Scientist: The target is a DUF1059 domain-containing protein from a Patescibacteria bacterium: MKVIYCRSFGLDCNAKMKGRTIEDAVNAAINHGVSMHGQVLKDLQTPEKREEIASKAVDEPDDLRPNV

The starting minibinder is: SAKEAVKKAMEEGATKEKIENVAKQFLGDNPEMLSLVGKIANLLEPEHYTSLLGYLANVLTLYKEGDKEDALEMLSDQLEAAEKYAAAKAAANS

Where do they meet?

Colleague: Mostly along the binder's fourth and fifth helices. They face a helical stretch of the target, including Asp24, Ala28, His32, Ser35 and Met36, along with its strand residues Met1, Lys16 and Lys18 and loop residue Arg20. All structures and changes in binding here are computed, not measured.

Scientist: Take tryptophan in place of Glu69, in the binder's fifth helix. Is it predicted to be beneficial, detrimental or neutral?

Colleague: Beneficial. The glutamate has no lasting contact, whereas tryptophan lies against target Asp63 and Arg65 and hydrogen-bonds to the backbone of Arg65 and Pro66, apparently anchoring that loop. Binder Asp70 also gains a hydrogen bond to the target's Asp63 backbone, and binder Glu80 one to target Asn14. This design becomes the parent sequence, the basis for further mutations.

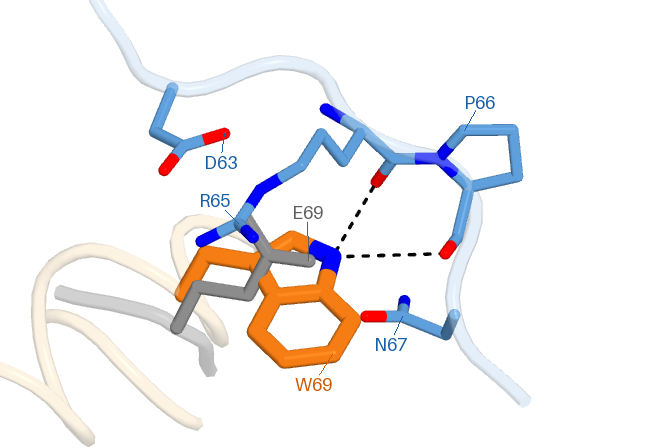
Tryptophan (orange) in place of binder Glu69 (gray), with target Asp63, Arg65, Pro66 and Asn67 (blue). Only one of the repeated predictions is pictured each time, with dashes for its possible hydrogen bonds; only those that persist from model to model count as bonds in the text.

Scientist: True or false: relative to the parent sequence, tyrosines in place of both Lys68 and Asp70 would favor binding.

Colleague: False; they are predicted to disfavor it. Position 68 loses touch with target Asn67. Tyr70 keeps the aspartate's other contacts but loses its salt bridge to target Lys18, and binder Leu62 and Glu65 lose contacts with target Lys18 and Arg20, respectively. The missing salt bridge is a plausible cause, though this design cannot separate the two mutations.

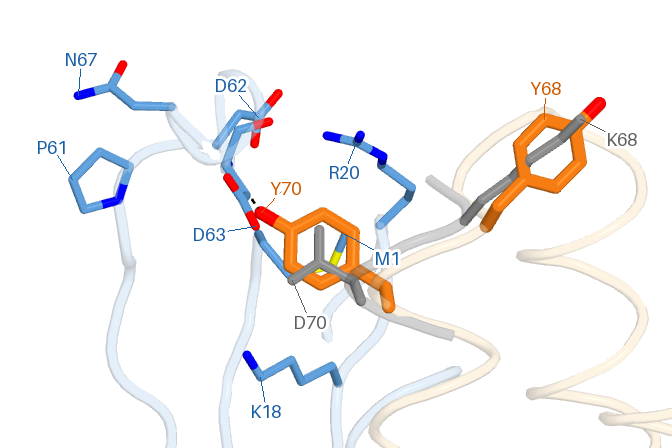
Tyrosines in place of binder Lys68 and Asp70, with target residues including Lys18, Arg20, Asp63 and Asn67.

Scientist: Does phenylalanine in place of Tyr55, in the fourth helix, favor or disfavor binding?

Colleague: It is predicted to do neither. Either ring rests against target Ala28 and His32, suggesting that the hydroxyl adds little. The parent sequence keeps tyrosine.

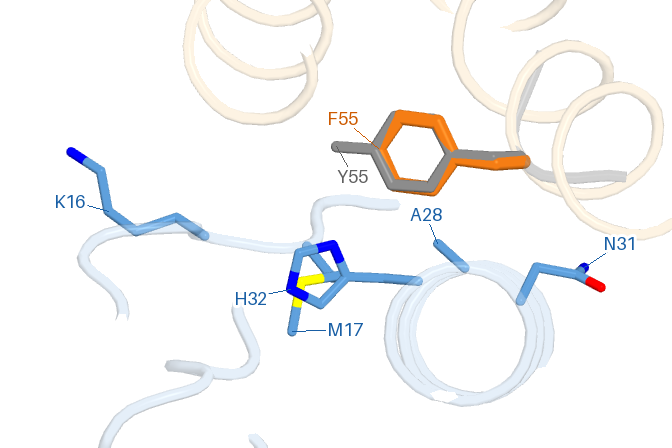
Phenylalanine in place of binder Tyr55, with target residues including Ala28 and His32.

Scientist: How would you characterize the outcome of glycine in place of Asp70?

Colleague: Impaired binding, as modelled. Aspartate touches target Met1, pairs with Lys18 and hydrogen-bonds to the Asp63 backbone, while glycine only grazes Lys18. Binder Glu65 and Asp67 also lose polar links to target Arg20, and new contacts between binder Trp69 and target Asn67 do not compensate. Losing the carboxylate probably matters, and glycine may also loosen the helix.

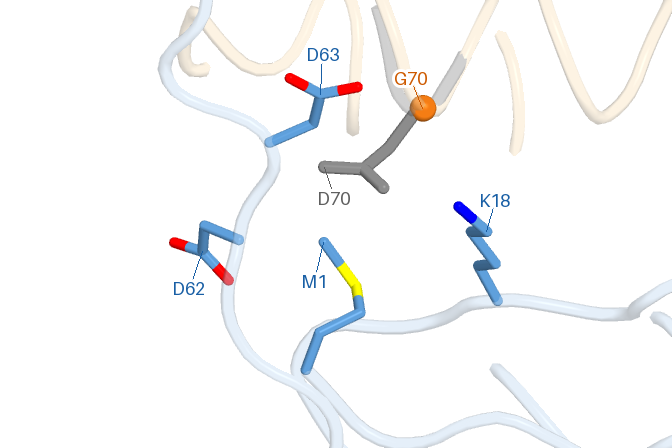
Glycine in place of binder Asp70, with target Met1, Lys18, Asp62 and Asp63.

Scientist: Which label fits glutamine in place of Lys68: beneficial, detrimental or neutral?

Colleague: Neutral, by prediction. Glutamine stays against target Asn67 and adds a hydrogen bond to it, while binder Trp69 gains packing against target Pro66. The new bond may merely replace one with water. Lysine stays.

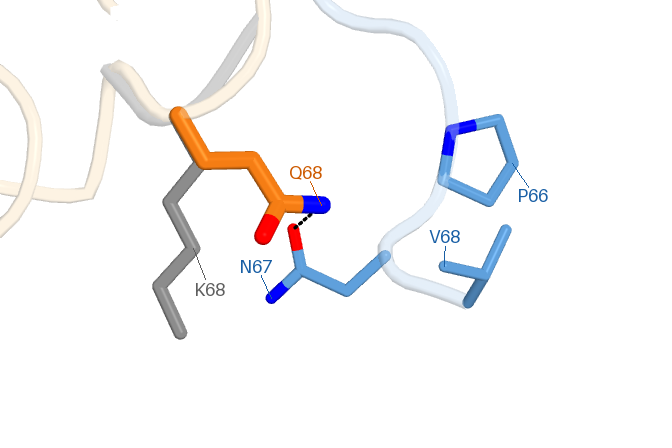
Glutamine in place of binder Lys68, with target Pro66, Asn67 and Val68.

Scientist: True or false: asparagine in place of Lys3, in the first helix, would favor binding.

Colleague: False; binding is expected to be unaffected. The salt bridge to target Asp24 disappears and asparagine finds no regular partner, so that charge pair seems dispensable. The mutation is not carried forward.

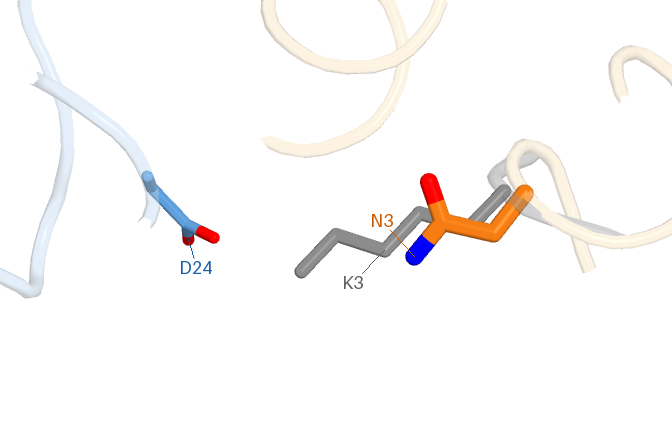
Asparagine in place of binder Lys3, with target Asp24.

Scientist: Does arginine in place of Asp70 favor or disfavor binding?

Colleague: It strongly disfavors predicted binding. This design cannot be placed reliably on the target, so there are no new contacts to read. A likely explanation is that a long, positive side chain crowds and repels target Lys18, which aspartate attracts. Asp70 stays.

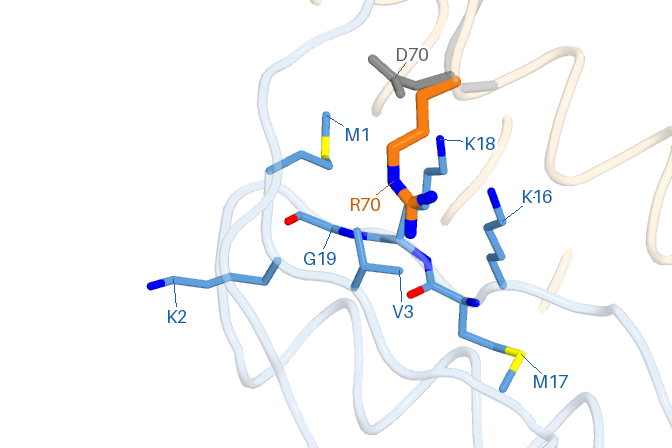
Arginine in place of binder Asp70, overlaid on the parent sequence's pose, with target residues including Met1, Lys16 and Lys18.

Scientist: Characterize a design with leucine in place of His48 and alanine in place of Ser51, both in the fourth helix.

Colleague: Improved predicted binding. Leucine meets target Ser35, as histidine does, while position 51 keeps target Val34 and trades Asn31 for Ser35. Both new residues are less polar and good helix formers, which may suit packing against the target's helix, but neither can be credited alone. Both enter the parent sequence.

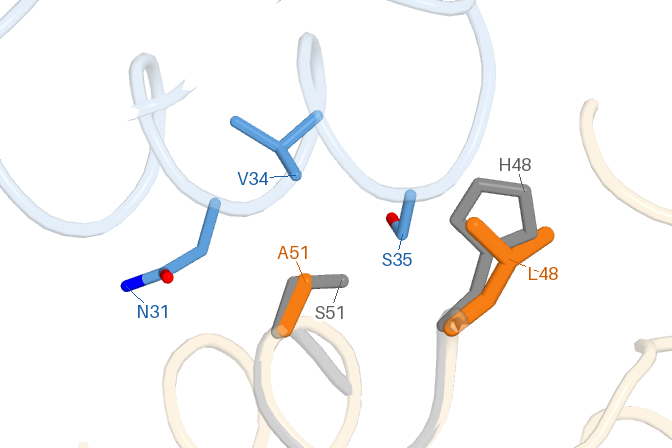
Leucine in place of binder His48 and alanine in place of Ser51, with target Asn31, Val34 and Ser35.

Scientist: Is tryptophan in place of Tyr85, far along the fifth helix, beneficial, detrimental or neutral?

Colleague: Detrimental, in the prediction. Both rings only brush target Met36, and binder Trp69 even gains a hydrogen bond to target Asn67. The contacts do not explain the decline. Tyrosine remains.

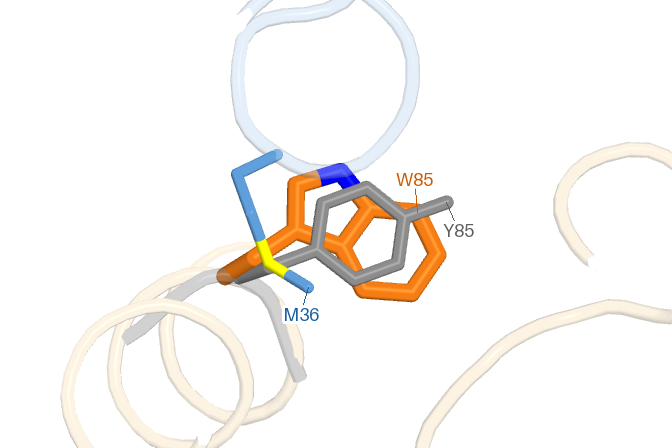
Tryptophan in place of binder Tyr85, with target Met36.

Scientist: True or false: tyrosine in place of the new Ala51 would favor binding.

Colleague: False; computed binding is about the same. Tyrosine keeps the contacts with target Val34 and Ser35 and extends to Leu41. There seems to be room for a ring but no reward for it, so alanine stays.

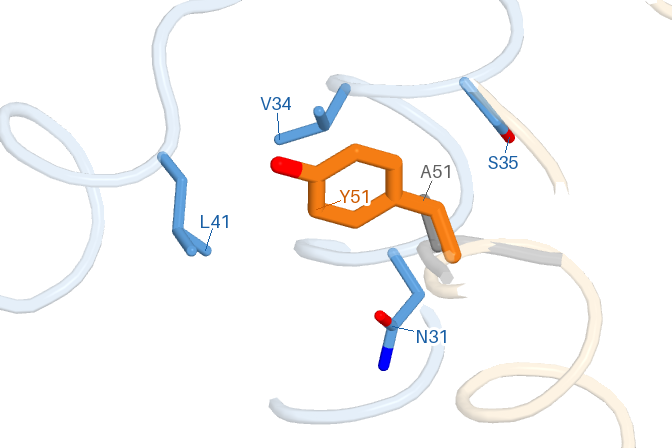
Tyrosine in place of binder Ala51, with target Asn31, Val34, Ser35 and Leu41.

Scientist: Would phenylalanine in place of Met74, in the fifth helix, favor or disfavor binding?

Colleague: It is predicted to disfavor it. Methionine lies against target Lys18, and the ring additionally reaches Met17 and Ala28. But binder Tyr55 shifts from target His32 to Asn31 and Met36, and binder Gln78 loses its hydrogen bond to target Ser35. The rigid ring may disturb neighbors that flexible methionine accommodates. Met74 is retained.

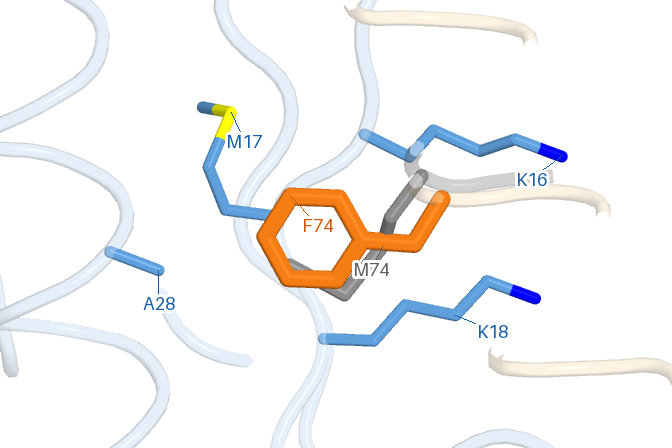
Phenylalanine in place of binder Met74, with target Lys16, Met17, Lys18 and Ala28.

Scientist: What is the binding outcome of threonine in place of Asn58, in the fourth helix?

Colleague: Improved binding is predicted. Both residues touch target Asp24 and Ala28 and hydrogen-bond to the Asp24 backbone, so those contacts alone do not explain it. Nearby, binder Leu62 gains contact with target Gly19, and perhaps the compact threonine permits a closer fit. It joins the parent sequence.

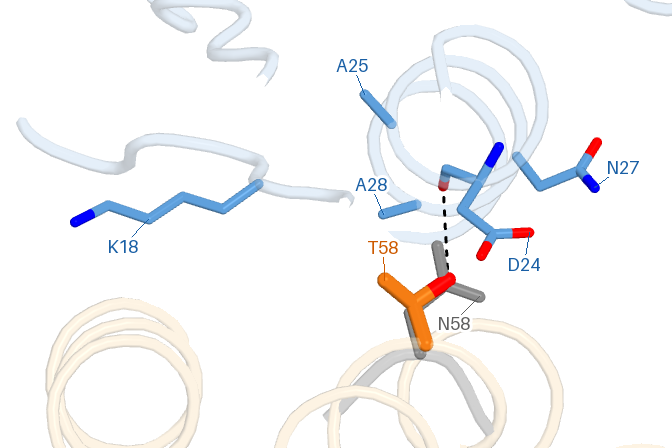
Threonine in place of binder Asn58, with target residues including Asp24 and Ala28.

Scientist: Choose a label for methionine in place of Ala81, in the fifth helix: beneficial, detrimental or neutral.

Colleague: Detrimental to modelled binding. Alanine touches only target Met36, while methionine also reaches Cys13 and His32. However, binder Glu65 loses its salt bridge to target Arg20, and binder Glu80 its hydrogen bond to target Asn14. The added bulk may nudge the binder out of position, and alanine is kept.

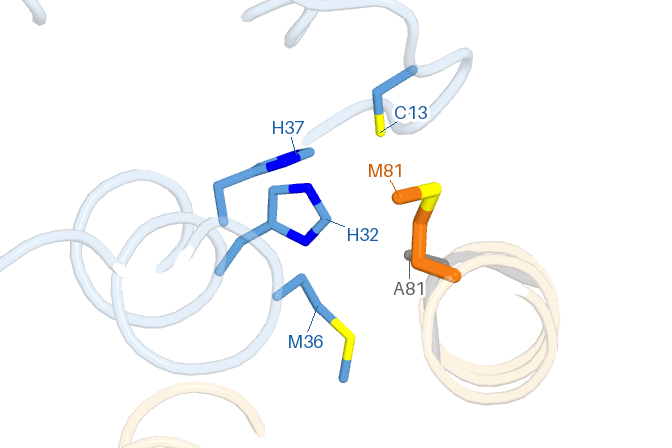
Methionine in place of binder Ala81, with target Cys13, His32, Met36 and His37.

Scientist: True or false: phenylalanine in place of Trp69 would favor binding.

Colleague: False; it is expected to weaken it. Phenylalanine still lies against target Asp63 and Arg65, but loses the packing against Pro66 and the backbone hydrogen bonds. That suggests tryptophan's larger ring and its NH donor matter here. Trp69 stays.

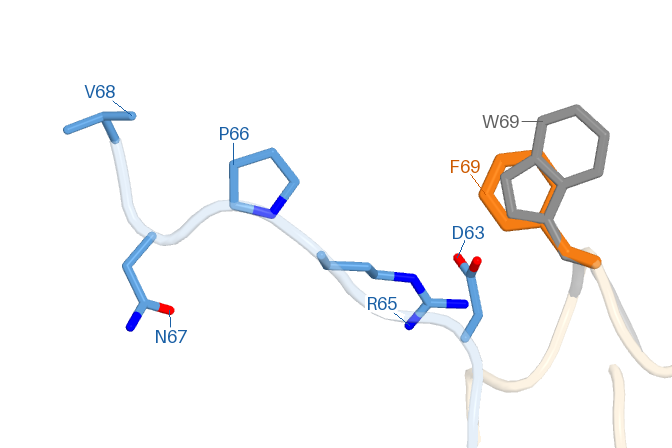
Phenylalanine in place of binder Trp69, with target residues including Asp63, Arg65 and Pro66.

Scientist: Does glutamate in place of Gln78, in the fifth helix, favor or disfavor binding?

Colleague: Neither, as computed. Glutamate has nearly the same shape, keeps the hydrogen bonds to target His32 and Ser35, and still rests against Met36. The parent sequence is unchanged.

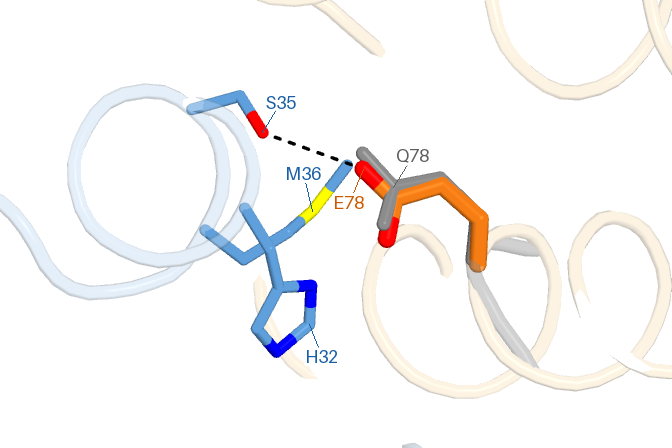
Glutamate in place of binder Gln78, with target His32, Ser35 and Met36.

Scientist: How would you characterize arginine in place of Gln78?

Colleague: Greatly impaired predicted binding. No trustworthy bound arrangement emerges, so the reason is an inference. Glutamine and glutamate can both accept hydrogen bonds beside target His32 and Ser35, whereas arginine is a longer, positively charged donor that probably cannot fill that role. Glutamine stays.

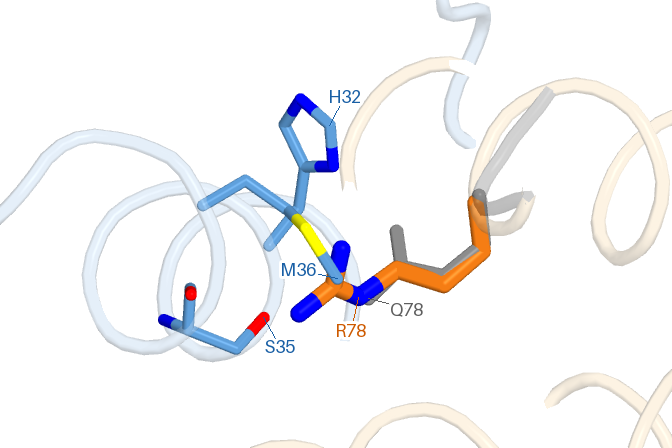
Arginine in place of binder Gln78, overlaid on the parent sequence's pose, with target His32, Ser35 and Met36.

Scientist: Which design comes out best overall?

Colleague: The one with leucine in place of His48, alanine in place of Ser51, threonine in place of Asn58 and tryptophan in place of Glu69. It is predicted to bind far better than the starting design, with a confidently modelled interface.

Its sequence is: SAKEAVKKAMEEGATKEKIENVAKQFLGDNPEMLSLVGKIANLLEPELYTALLGYLATVLTLYKEGDKWDALEMLSDQLEAAEKYAAAKAAANS

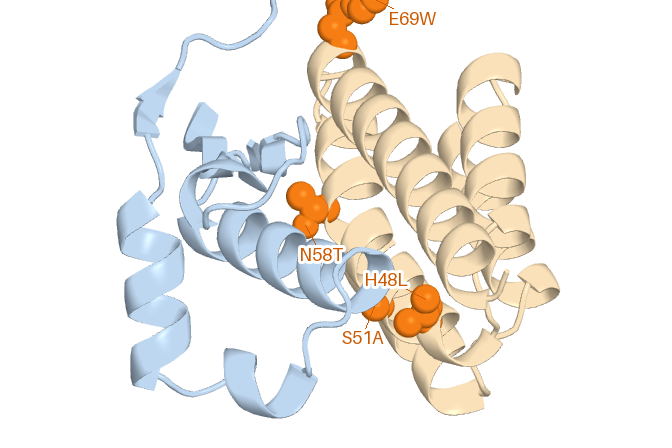
The final complex, with the target pale blue, the binder pale orange and side chains that differ from the start as orange spheres.

Scientist: So what does this target want from a binder?

Colleague: The predictions favor tryptophan at binder position 69, against the target's Asp63 to Pro66 loop, and aspartate at 70, paired with target Lys18. At 78 they favor a hydrogen-bond acceptor, glutamine or glutamate, facing target His32 and Ser35. Along the fourth helix they prefer threonine at 58 and the combination of leucine at 48 with alanine at 51, although tyrosine does as well at 51. Either tyrosine or phenylalanine serves at 55, and the lysines at 3 and 68 appear replaceable.

They argue most strongly against arginine at 70 or 78, and also against glycine at 70, phenylalanine at 69, and the bulkier residues tried at 74, 81 and 85. Touching more of the target does not by itself improve predicted binding, particularly when existing hydrogen bonds or salt bridges are lost in exchange.